# Mutating a minibinder against Cas5

Our target is the CRISPR-associated protein Cas5, from Euryarchaeota.

Target sequence: MQWVKLTLHFPSFFSYRIPDYSSQYALSVPLPSPSAIKLSLVATAIRTTGNVAEGERVFYAVRDADIRILPPEQIAINSVLIKRLKKKKNPTELETFEKTFGVREYVFFPDDVNLFIGCDDIDIAIKYFGMLRYLGSSDSMLYVKCIEKINEPPKSAIKAIADKEFAEAISKEPYIVYPVKDISKKAKFEQINPYSGKSGRNVFERKYYLIKARIKKGKKWKLLEIQC

Starting binder sequence: SKLEEIMEKLSPKEREIARILKEFVRFLKKDLGPENREEIKEQLYFLADFFYKYTSGLSKEEMKEIADAVFEEVMENN

Predicted structure:
Amino acid sequence: MQWVKLTLHFPSFFSYRIPDYSSQYALSVPLPSPSAIKLSLVATAIRTTGNVAEGERVFYAVRDADIRILPPEQIAINSVLIKRLKKKKNPTELETFEKTFGVREYVFFPDDVNLFIGCDDIDIAIKYFGMLRYLGSSDSMLYVKCIEKINEPPKSAIKAIADKEFAEAISKEPYIVYPVKDISKKAKFEQINPYSGKSGRNVFERKYYLIKARIKKGKKWKLLEIQC
Amino acid sequence: SKLEEIMEKLSPKEREIARILKEFVRFLKKDLGPENREEIKEQLYFLADFFYKYTSGLSKEEMKEIADAVFEEVMENN
């Protein structure tokens, strides 16, 4: 296992919309998922080389990678209720649209986010780490300030855990639970390649970030305080 | 503008914060509508206070000055 630390800088904020208003959005912590990180690296390899075969090499190099994240201790989240009109299925002249409600959350990191990637052979993918600009969404820009080979990630770094480990962990301590996706060890590159025409089954595996933190809430904001 | 004058005196990190505040107000104006000035100002002030507390070397008064300048520039322009 070879480990690399990436220091991620977000020059703006993340914004995302929760299309269905739900109490579950109170548990939303917008940390990058393992699948988002791995697929963004694959996309970066294809984009920078123009070579789908290089994307495939990177995919198999990072598919089984161990991803860990150490965010800042405080994260601000502002929530905005959005009223918008949605076209009705059966419109009338006076009711062409119907009102819908959603929530948009704006996420602010006061400092850089540390990402740790553990691979069996890091040299295949490491050249693309510094070229990373997006995670899962083209609206959330970042850049990599620093790349460092390390012996091991800090114990405080957040790891995505599998279903089997999840039930035991939450019975022992109060955690904030953030469900995420990882790439399945059984996934094949053709299942994620948009030009293959093959539909993917078992491409993703559900995992969980378990975060020791408090959420302080006001009317229009949340402050996530990660336990030190 | 007043915001431009303020930003010329800021460090690169502080200038970045000012740009984040400006983008935030722009998105709030779009999402909430310009008539919701009080709510937009309240959310802006919370975020400015957050950055004052956890990231910048600016005084509370300096951060409020930036926030006020951002608010006026975005809310007075279309």

Every structure and binding effect we discuss is computed, and none has been measured.

## 1. Glu23→Asn and Leu47→Met

We begin with Glu23→Asn in the binder's second helix and Leu47→Met in its third. Glu23 hydrogen-bonds to target Ser12 and rests against target Phe13, while Leu47 meets target Phe108.

The mutant is predicted to bind far worse, so the starting design remains our parent. No reliable bound arrangement emerges, and we cannot say which mutation is responsible.

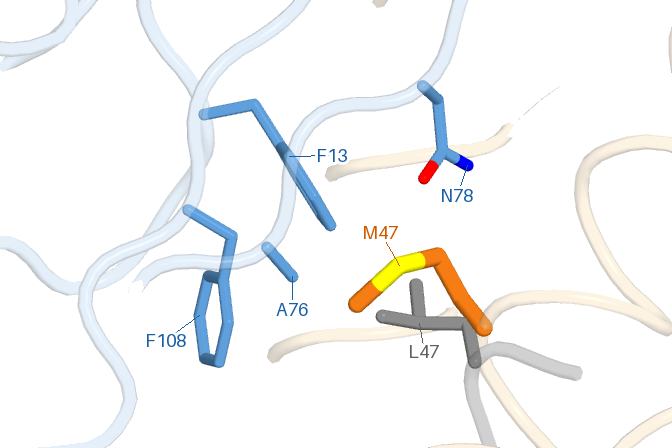
Leu47→Met, with the old side chain gray, the new one orange, and target Phe13, Ala76, Asn78 and Phe108 blue. In every panel, a dashed line is a polar contact in that particular model; the discussion ignores those that don't recur across predictions.

## 2. Asp31→Ala and Phe46→Asn

Now take Asp31→Ala with Phe46→Asn. On the target, Asp31 touches Ile82, forms a salt bridge with Arg104 and hydrogen-bonds to Tyr106. Phe46 lies against target Asn78 and Trp221.

This pair scores far below the parent. Its placement is uncertain, but giving up both a charged group and an aromatic surface plausibly loosens both helices' hold.

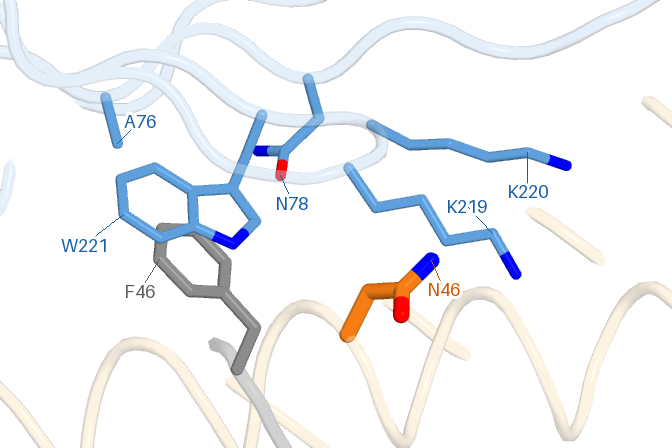
Phe46→Asn beside target Ala76, Asn78, Lys219, Lys220 and Trp221.

## 3. Glu23→Gln and Phe46→Leu

Glu23→Gln removes the charge beside target Ser12 and Phe13. Phe46→Leu replaces the ring against target Asn78 and Trp221 with a smaller hydrophobic group.

Predicted binding is much weaker, with no trustworthy complex to inspect. Leucine may cover the tryptophan less well than a ring does, although the glutamine could also be responsible.

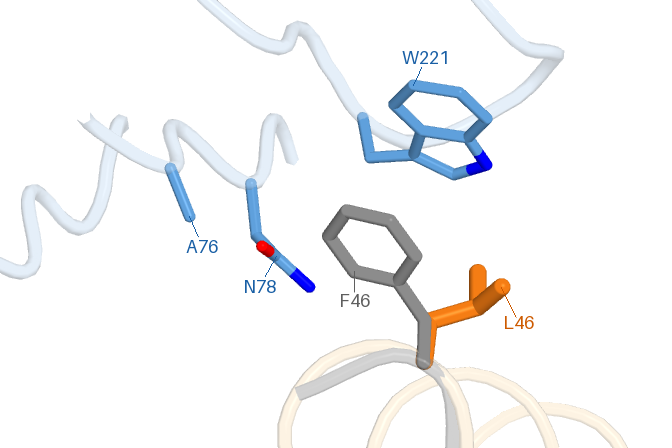
Phe46→Leu, overlaid on the parent's pose, with target Ala76, Asn78 and Trp221.

## 4. Glu42→Leu

Here is a single mutation, Glu42→Leu, in the third helix. The glutamate forms a salt bridge with target Lys220.

The change is predicted to be strongly deleterious, and the binder cannot be placed with confidence. Leucine offers the lysine no opposite charge, so the missing salt bridge is a likely cause.

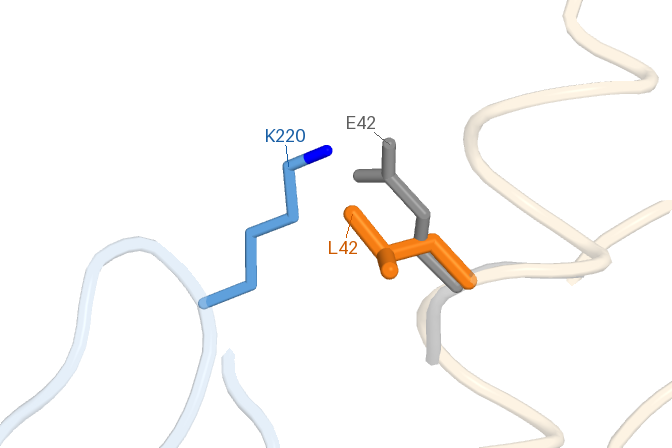
Glu42→Leu, overlaid on the parent's pose, near target Lys220.

## 5. Glu42→Ile

Glu42→Ile replaces the same partner of target Lys220 with a side chain that branches closer to the backbone.

This mutant scores far below the parent and has no dependable docked position. Two hydrophobic shapes give the same result, which suggests that the glutamate's charge or polarity matters.

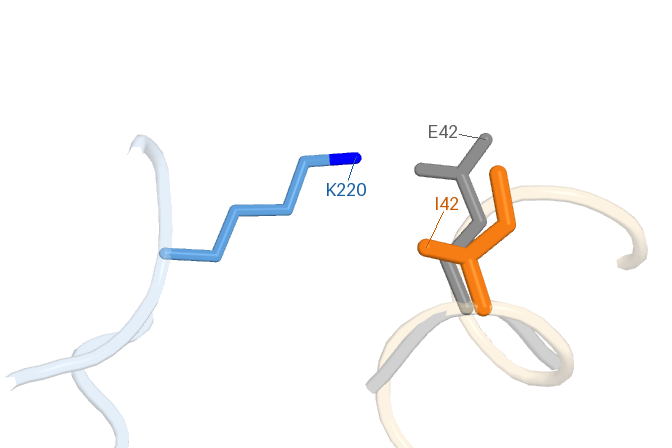
Glu42→Ile, overlaid on the parent's pose, near target Lys220.

## 6. Phe27→His

Let's turn to Phe27→His in the second helix, where the phenylalanine sits against target Phe13 and Tyr106.

The modelled interface improves, and this mutant becomes our parent. His27 keeps both aromatic neighbours, while binder Phe46 loses contact with target Asn78. A smaller, more polar ring may suit this spot, but the contacts alone do not explain the gain.

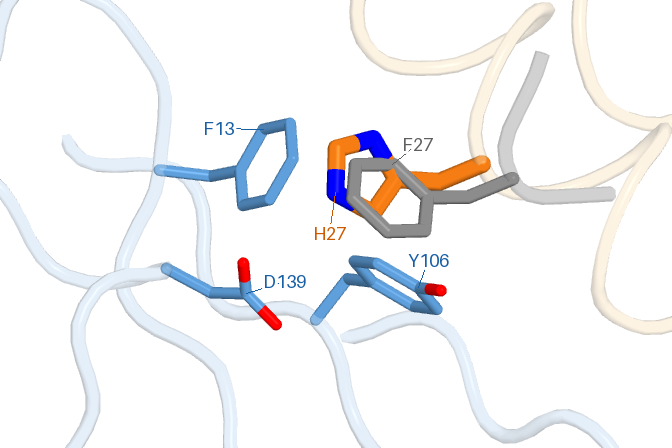
Phe27→His among target Phe13, Tyr106 and Asp139.

## 7. Glu23→Leu and Leu47→Tyr

Next come Glu23→Leu and Leu47→Tyr. In this parent, Glu23 only grazes target Ser12 and Phe13, and Leu47 contacts target Phe108 and Trp221.

Together they are predicted to be highly deleterious. We have no credible bound structure. Tyrosine might crowd the space beside those two target rings, but we cannot separate its effect from that of Leu23.

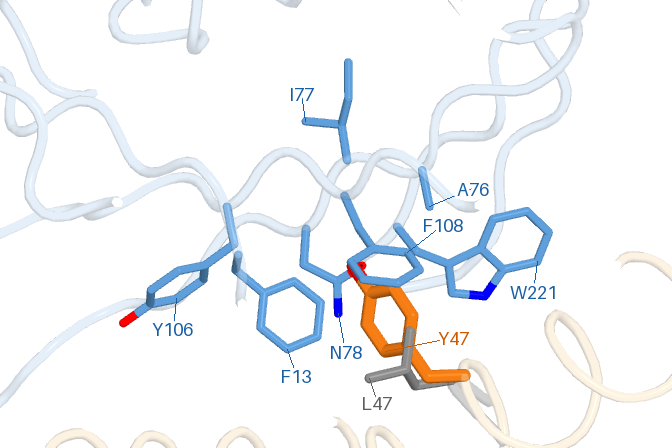
Leu47→Tyr with surrounding target residues, including Asn78, Tyr106, Phe108 and Trp221.

## 8. Leu32→Phe and Phe46→Lys

Leu32→Phe enlarges a side chain that touches target Val80. Alongside it, Phe46→Lys puts a charge where a ring meets target Trp221.

The mutant is predicted to bind much worse, and its position is unresolved. Crowding near the valine and loss of aromatic packing are both possible. Notice that three Phe46 replacements have now fared badly, though always with a second mutation.

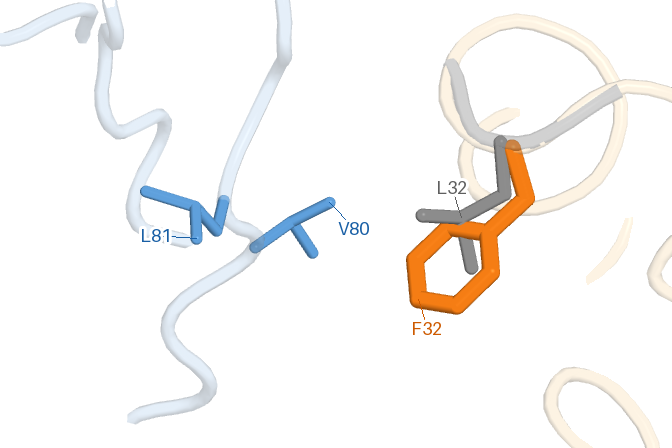
Leu32→Phe, overlaid on the parent's pose, with target Val80 and Leu81.

## 9. Ile20→Thr and Glu23→Thr

Ile20→Thr and Glu23→Thr lie about one helical turn apart, facing a target loop. Ile20 touches target Pro11, Ser12 and Phe108, while Glu23 just brushes target Ser12 and Phe13.

Predicted binding is stronger, and we carry both threonines forward. Thr20 hydrogen-bonds to the backbone of target Pro11 and keeps the other two contacts. Thr23 settles against target Phe13, and binder Glu16 gains packing with target His9 and Pro11, although hydrogen bonds to target Gln74 and Pro110 disappear elsewhere. Short polar side chains seem to fit this loop, but the credit belongs to the pair.

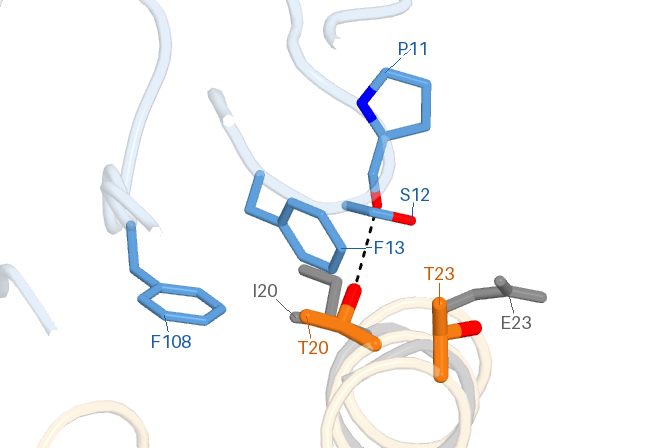
Ile20→Thr and Glu23→Thr with target Pro11, Ser12, Phe13 and Phe108.

## 10. Asp31→Leu and Gln43→Phe

Consider Asp31→Leu with Gln43→Phe. Asp31 still engages target Ile82, Arg104 and Tyr106. Gln43, in the third helix, hydrogen-bonds to target Asn78, leans on target Lys220 and makes a backbone hydrogen bond with target Trp221.

The result scores far below the parent, without a convincing bound geometry. Neither new side chain can form hydrogen bonds or salt bridges, so lost polar pairing is a reasonable guess.

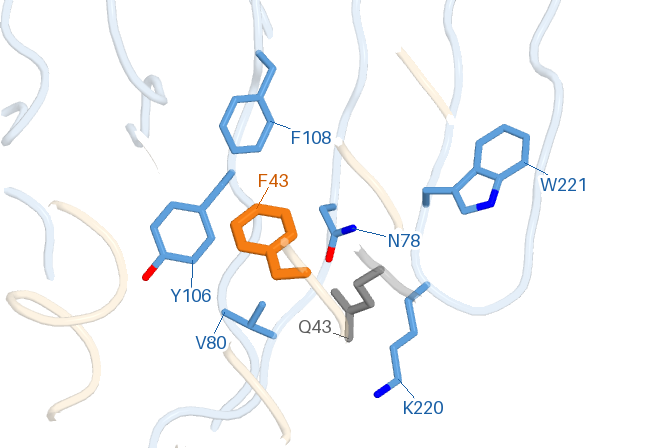
Gln43→Phe amid target Asn78, Val80, Tyr106, Phe108, Lys220 and Trp221.

## 11. Gln43→Asn and Tyr54→Phe

Gln43→Asn shortens the residue that reaches target Asn78, Lys220 and Trp221. Tyr54→Phe removes the hydroxyl from a ring lying against target Gln74 and Pro110.

The modelled interface deteriorates sharply. Phe54 keeps both contacts, whereas Asn43 retains only the hydrogen bond to target Asn78. That points toward glutamine's extra reach, though the missing hydroxyl may also count.

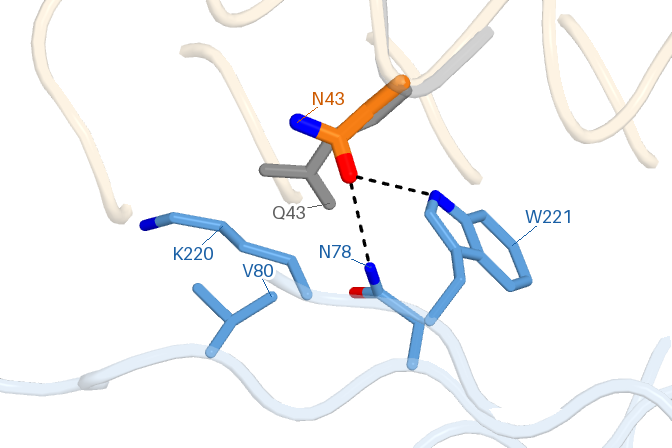
Gln43→Asn with target Asn78, Val80, Lys220 and Trp221.

## 12. Leu28→Arg and Phe51→Ile

Now we have Leu28→Arg in the second helix and Phe51→Ile in the third. Leu28 makes only glancing contact with target Asn78 and Val80, and Phe51 meets target Phe108.

Predicted binding is far weaker. Yet Arg28 hydrogen-bonds to target Asn78 and the backbone of target Arg104, and touches target Val80 and Tyr106. Ile51 still reaches target Phe108. The cost may lie in disturbed neighbours: among other shifts, binder Thr20, Thr23 and Phe24 lose target Ser12, Phe13 and Tyr106, respectively. Losing the ring at position 51 could matter too.

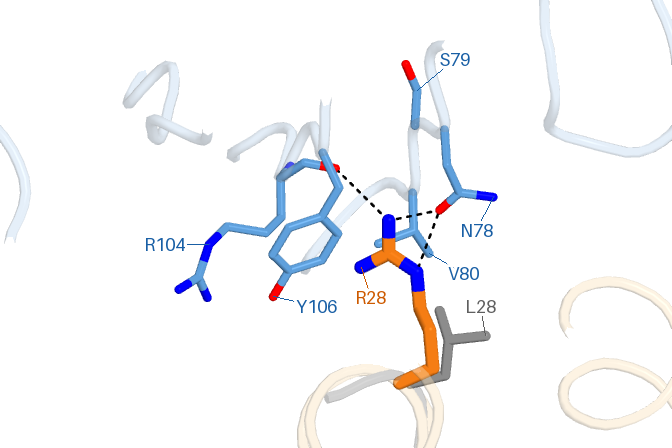
Leu28→Arg with target Asn78, Ser79, Val80, Arg104 and Tyr106.

## 13. Lys30→Arg and Met75→Ile

Lys30→Arg is in the second helix and Met75→Ile is in the fourth. Neither original residue touches the target consistently.

This pair is predicted to be strongly beneficial and gives us a new parent. Ile75 makes no steady contact, and Arg30 sits near target Arg104, where we would expect repulsion. Binder Phe24 gains target Val80, and Gln43 gains a hydrogen bond to the backbone of target Ser79. Among the losses are Asp31's hydrogen bond to target Tyr106 and Glu39's salt bridge to target Lys220, which becomes simple packing. The helices may seat differently, but the mutated residues' own contacts do not explain the gain.

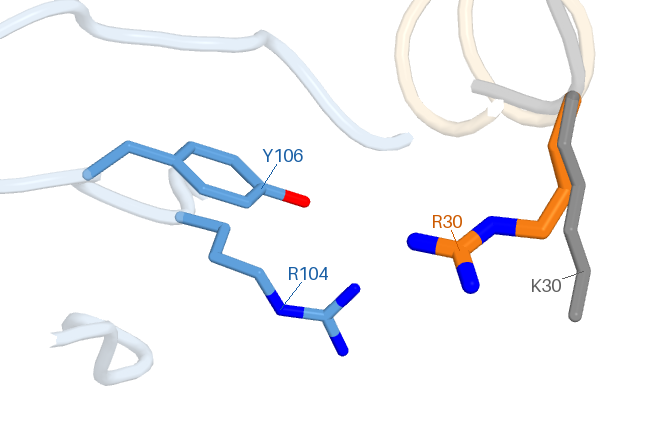
Lys30→Arg near target Arg104 and Tyr106.

## 14. Glu16→Leu and Phe51→Val

Here Glu16→Leu accompanies Phe51→Val. Glu16, in the second helix, hydrogen-bonds to target His9 and lies against it and target Pro11. Phe51 contacts target Phe108.

The mutant scores far below its parent. Leu16 hardly reaches either neighbour. Val51 keeps its contact, but binder Phe24 loses target Val80 and Phe108, and His27 loses the hydrogen bond it makes to target Tyr106 in the parent. Either the missing carboxylate or the reduced bulk at position 51 could loosen the fit.

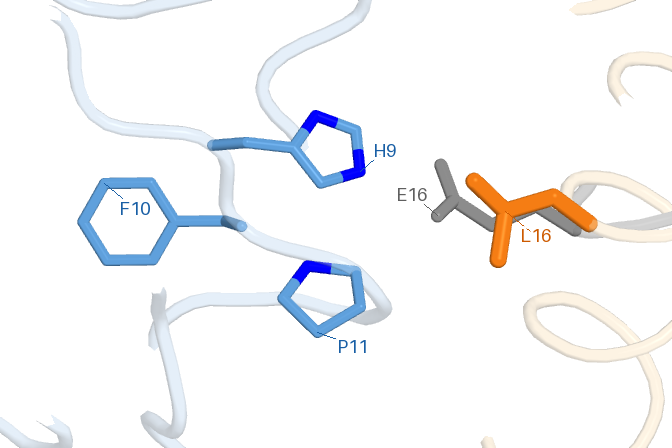
Glu16→Leu beside target His9, Phe10 and Pro11.

## 15. His27→Phe and Thr55→Lys

His27→Phe restores the original ring, and Thr55→Lys lengthens a third-helix residue that skims target Pro110. His27 touches target Phe13 and Tyr106 and hydrogen-bonds to the latter.

This combination is predicted to bind much worse, so we keep the parent. Phe27 retains the aromatic contacts and adds target Asp139, while Lys55 rests on target Pro110 and hydrogen-bonds to its backbone. Binder Asp31 takes over the hydrogen bond to target Tyr106. However, Phe24 and Leu28 lose target Val80, and Gln43 loses target Ser79, which may outweigh the gains. The result fits the earlier preference for histidine, though the lysine may contribute.

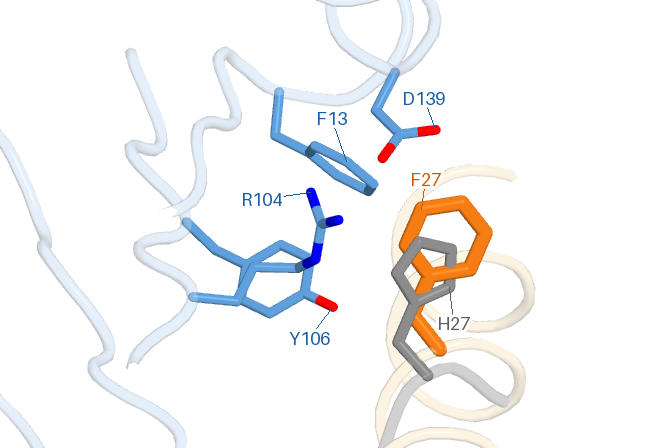
His27→Phe with target Phe13, Arg104, Tyr106 and Asp139.

## What this target wants from a binder

Our best design is mutant 13, which carries Ile20→Thr, Glu23→Thr, Phe27→His, Lys30→Arg and Met75→Ile. It is predicted to bind far better than the start, and its interface is modelled with confidence.

Final binder sequence: SKLEEIMEKLSPKEREIARTLKTFVRHLKRDLGPENREEIKEQLYFLADFFYKYTSGLSKEEMKEIADAVFEEVIENN

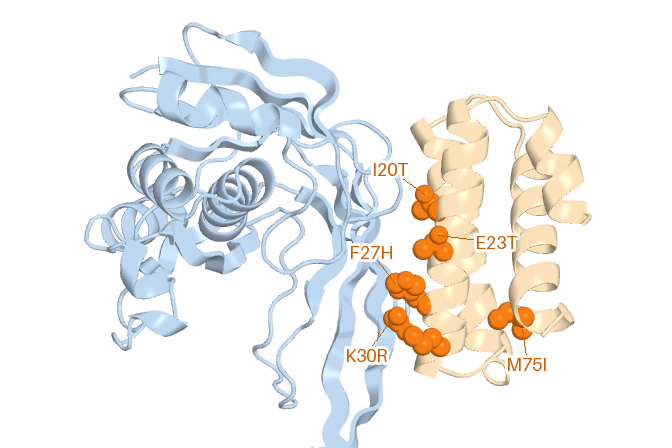
The whole final complex, with the target pale blue, the binder pale orange and side chains that differ from the start as orange spheres.

The predictions favor two helices laying hydrophobic side chains across the target's strands. Binder Phe24, Leu28 and Leu32 gather around target Val80, while Phe46, Leu47, Phe50, Phe51 and Tyr54 cover a patch including target Ala76, Phe108, Pro110, Trp221 and Leu223. For Phe24 and Phe50, which are never mutated, contacts are our only evidence.

Around that core, the predictions favor polar residues of the right length: glutamate at 16 by target His9, threonines at 20 and 23 along the adjoining loop, histidine at 27 by target Tyr106, and glutamine at 43 reaching target Asn78 and Ser79. Arg30 and Ile75 are favored together, for unclear reasons.

They argue against leucine or isoleucine in place of Glu42, even though its salt bridge is absent from the final model. Paired mutations also caution, less directly, against replacing Asp31 or Leu47, shortening Gln43, or removing the rings at 46 and 51. And they suggest judging any new contact by what the rest of the interface gives up.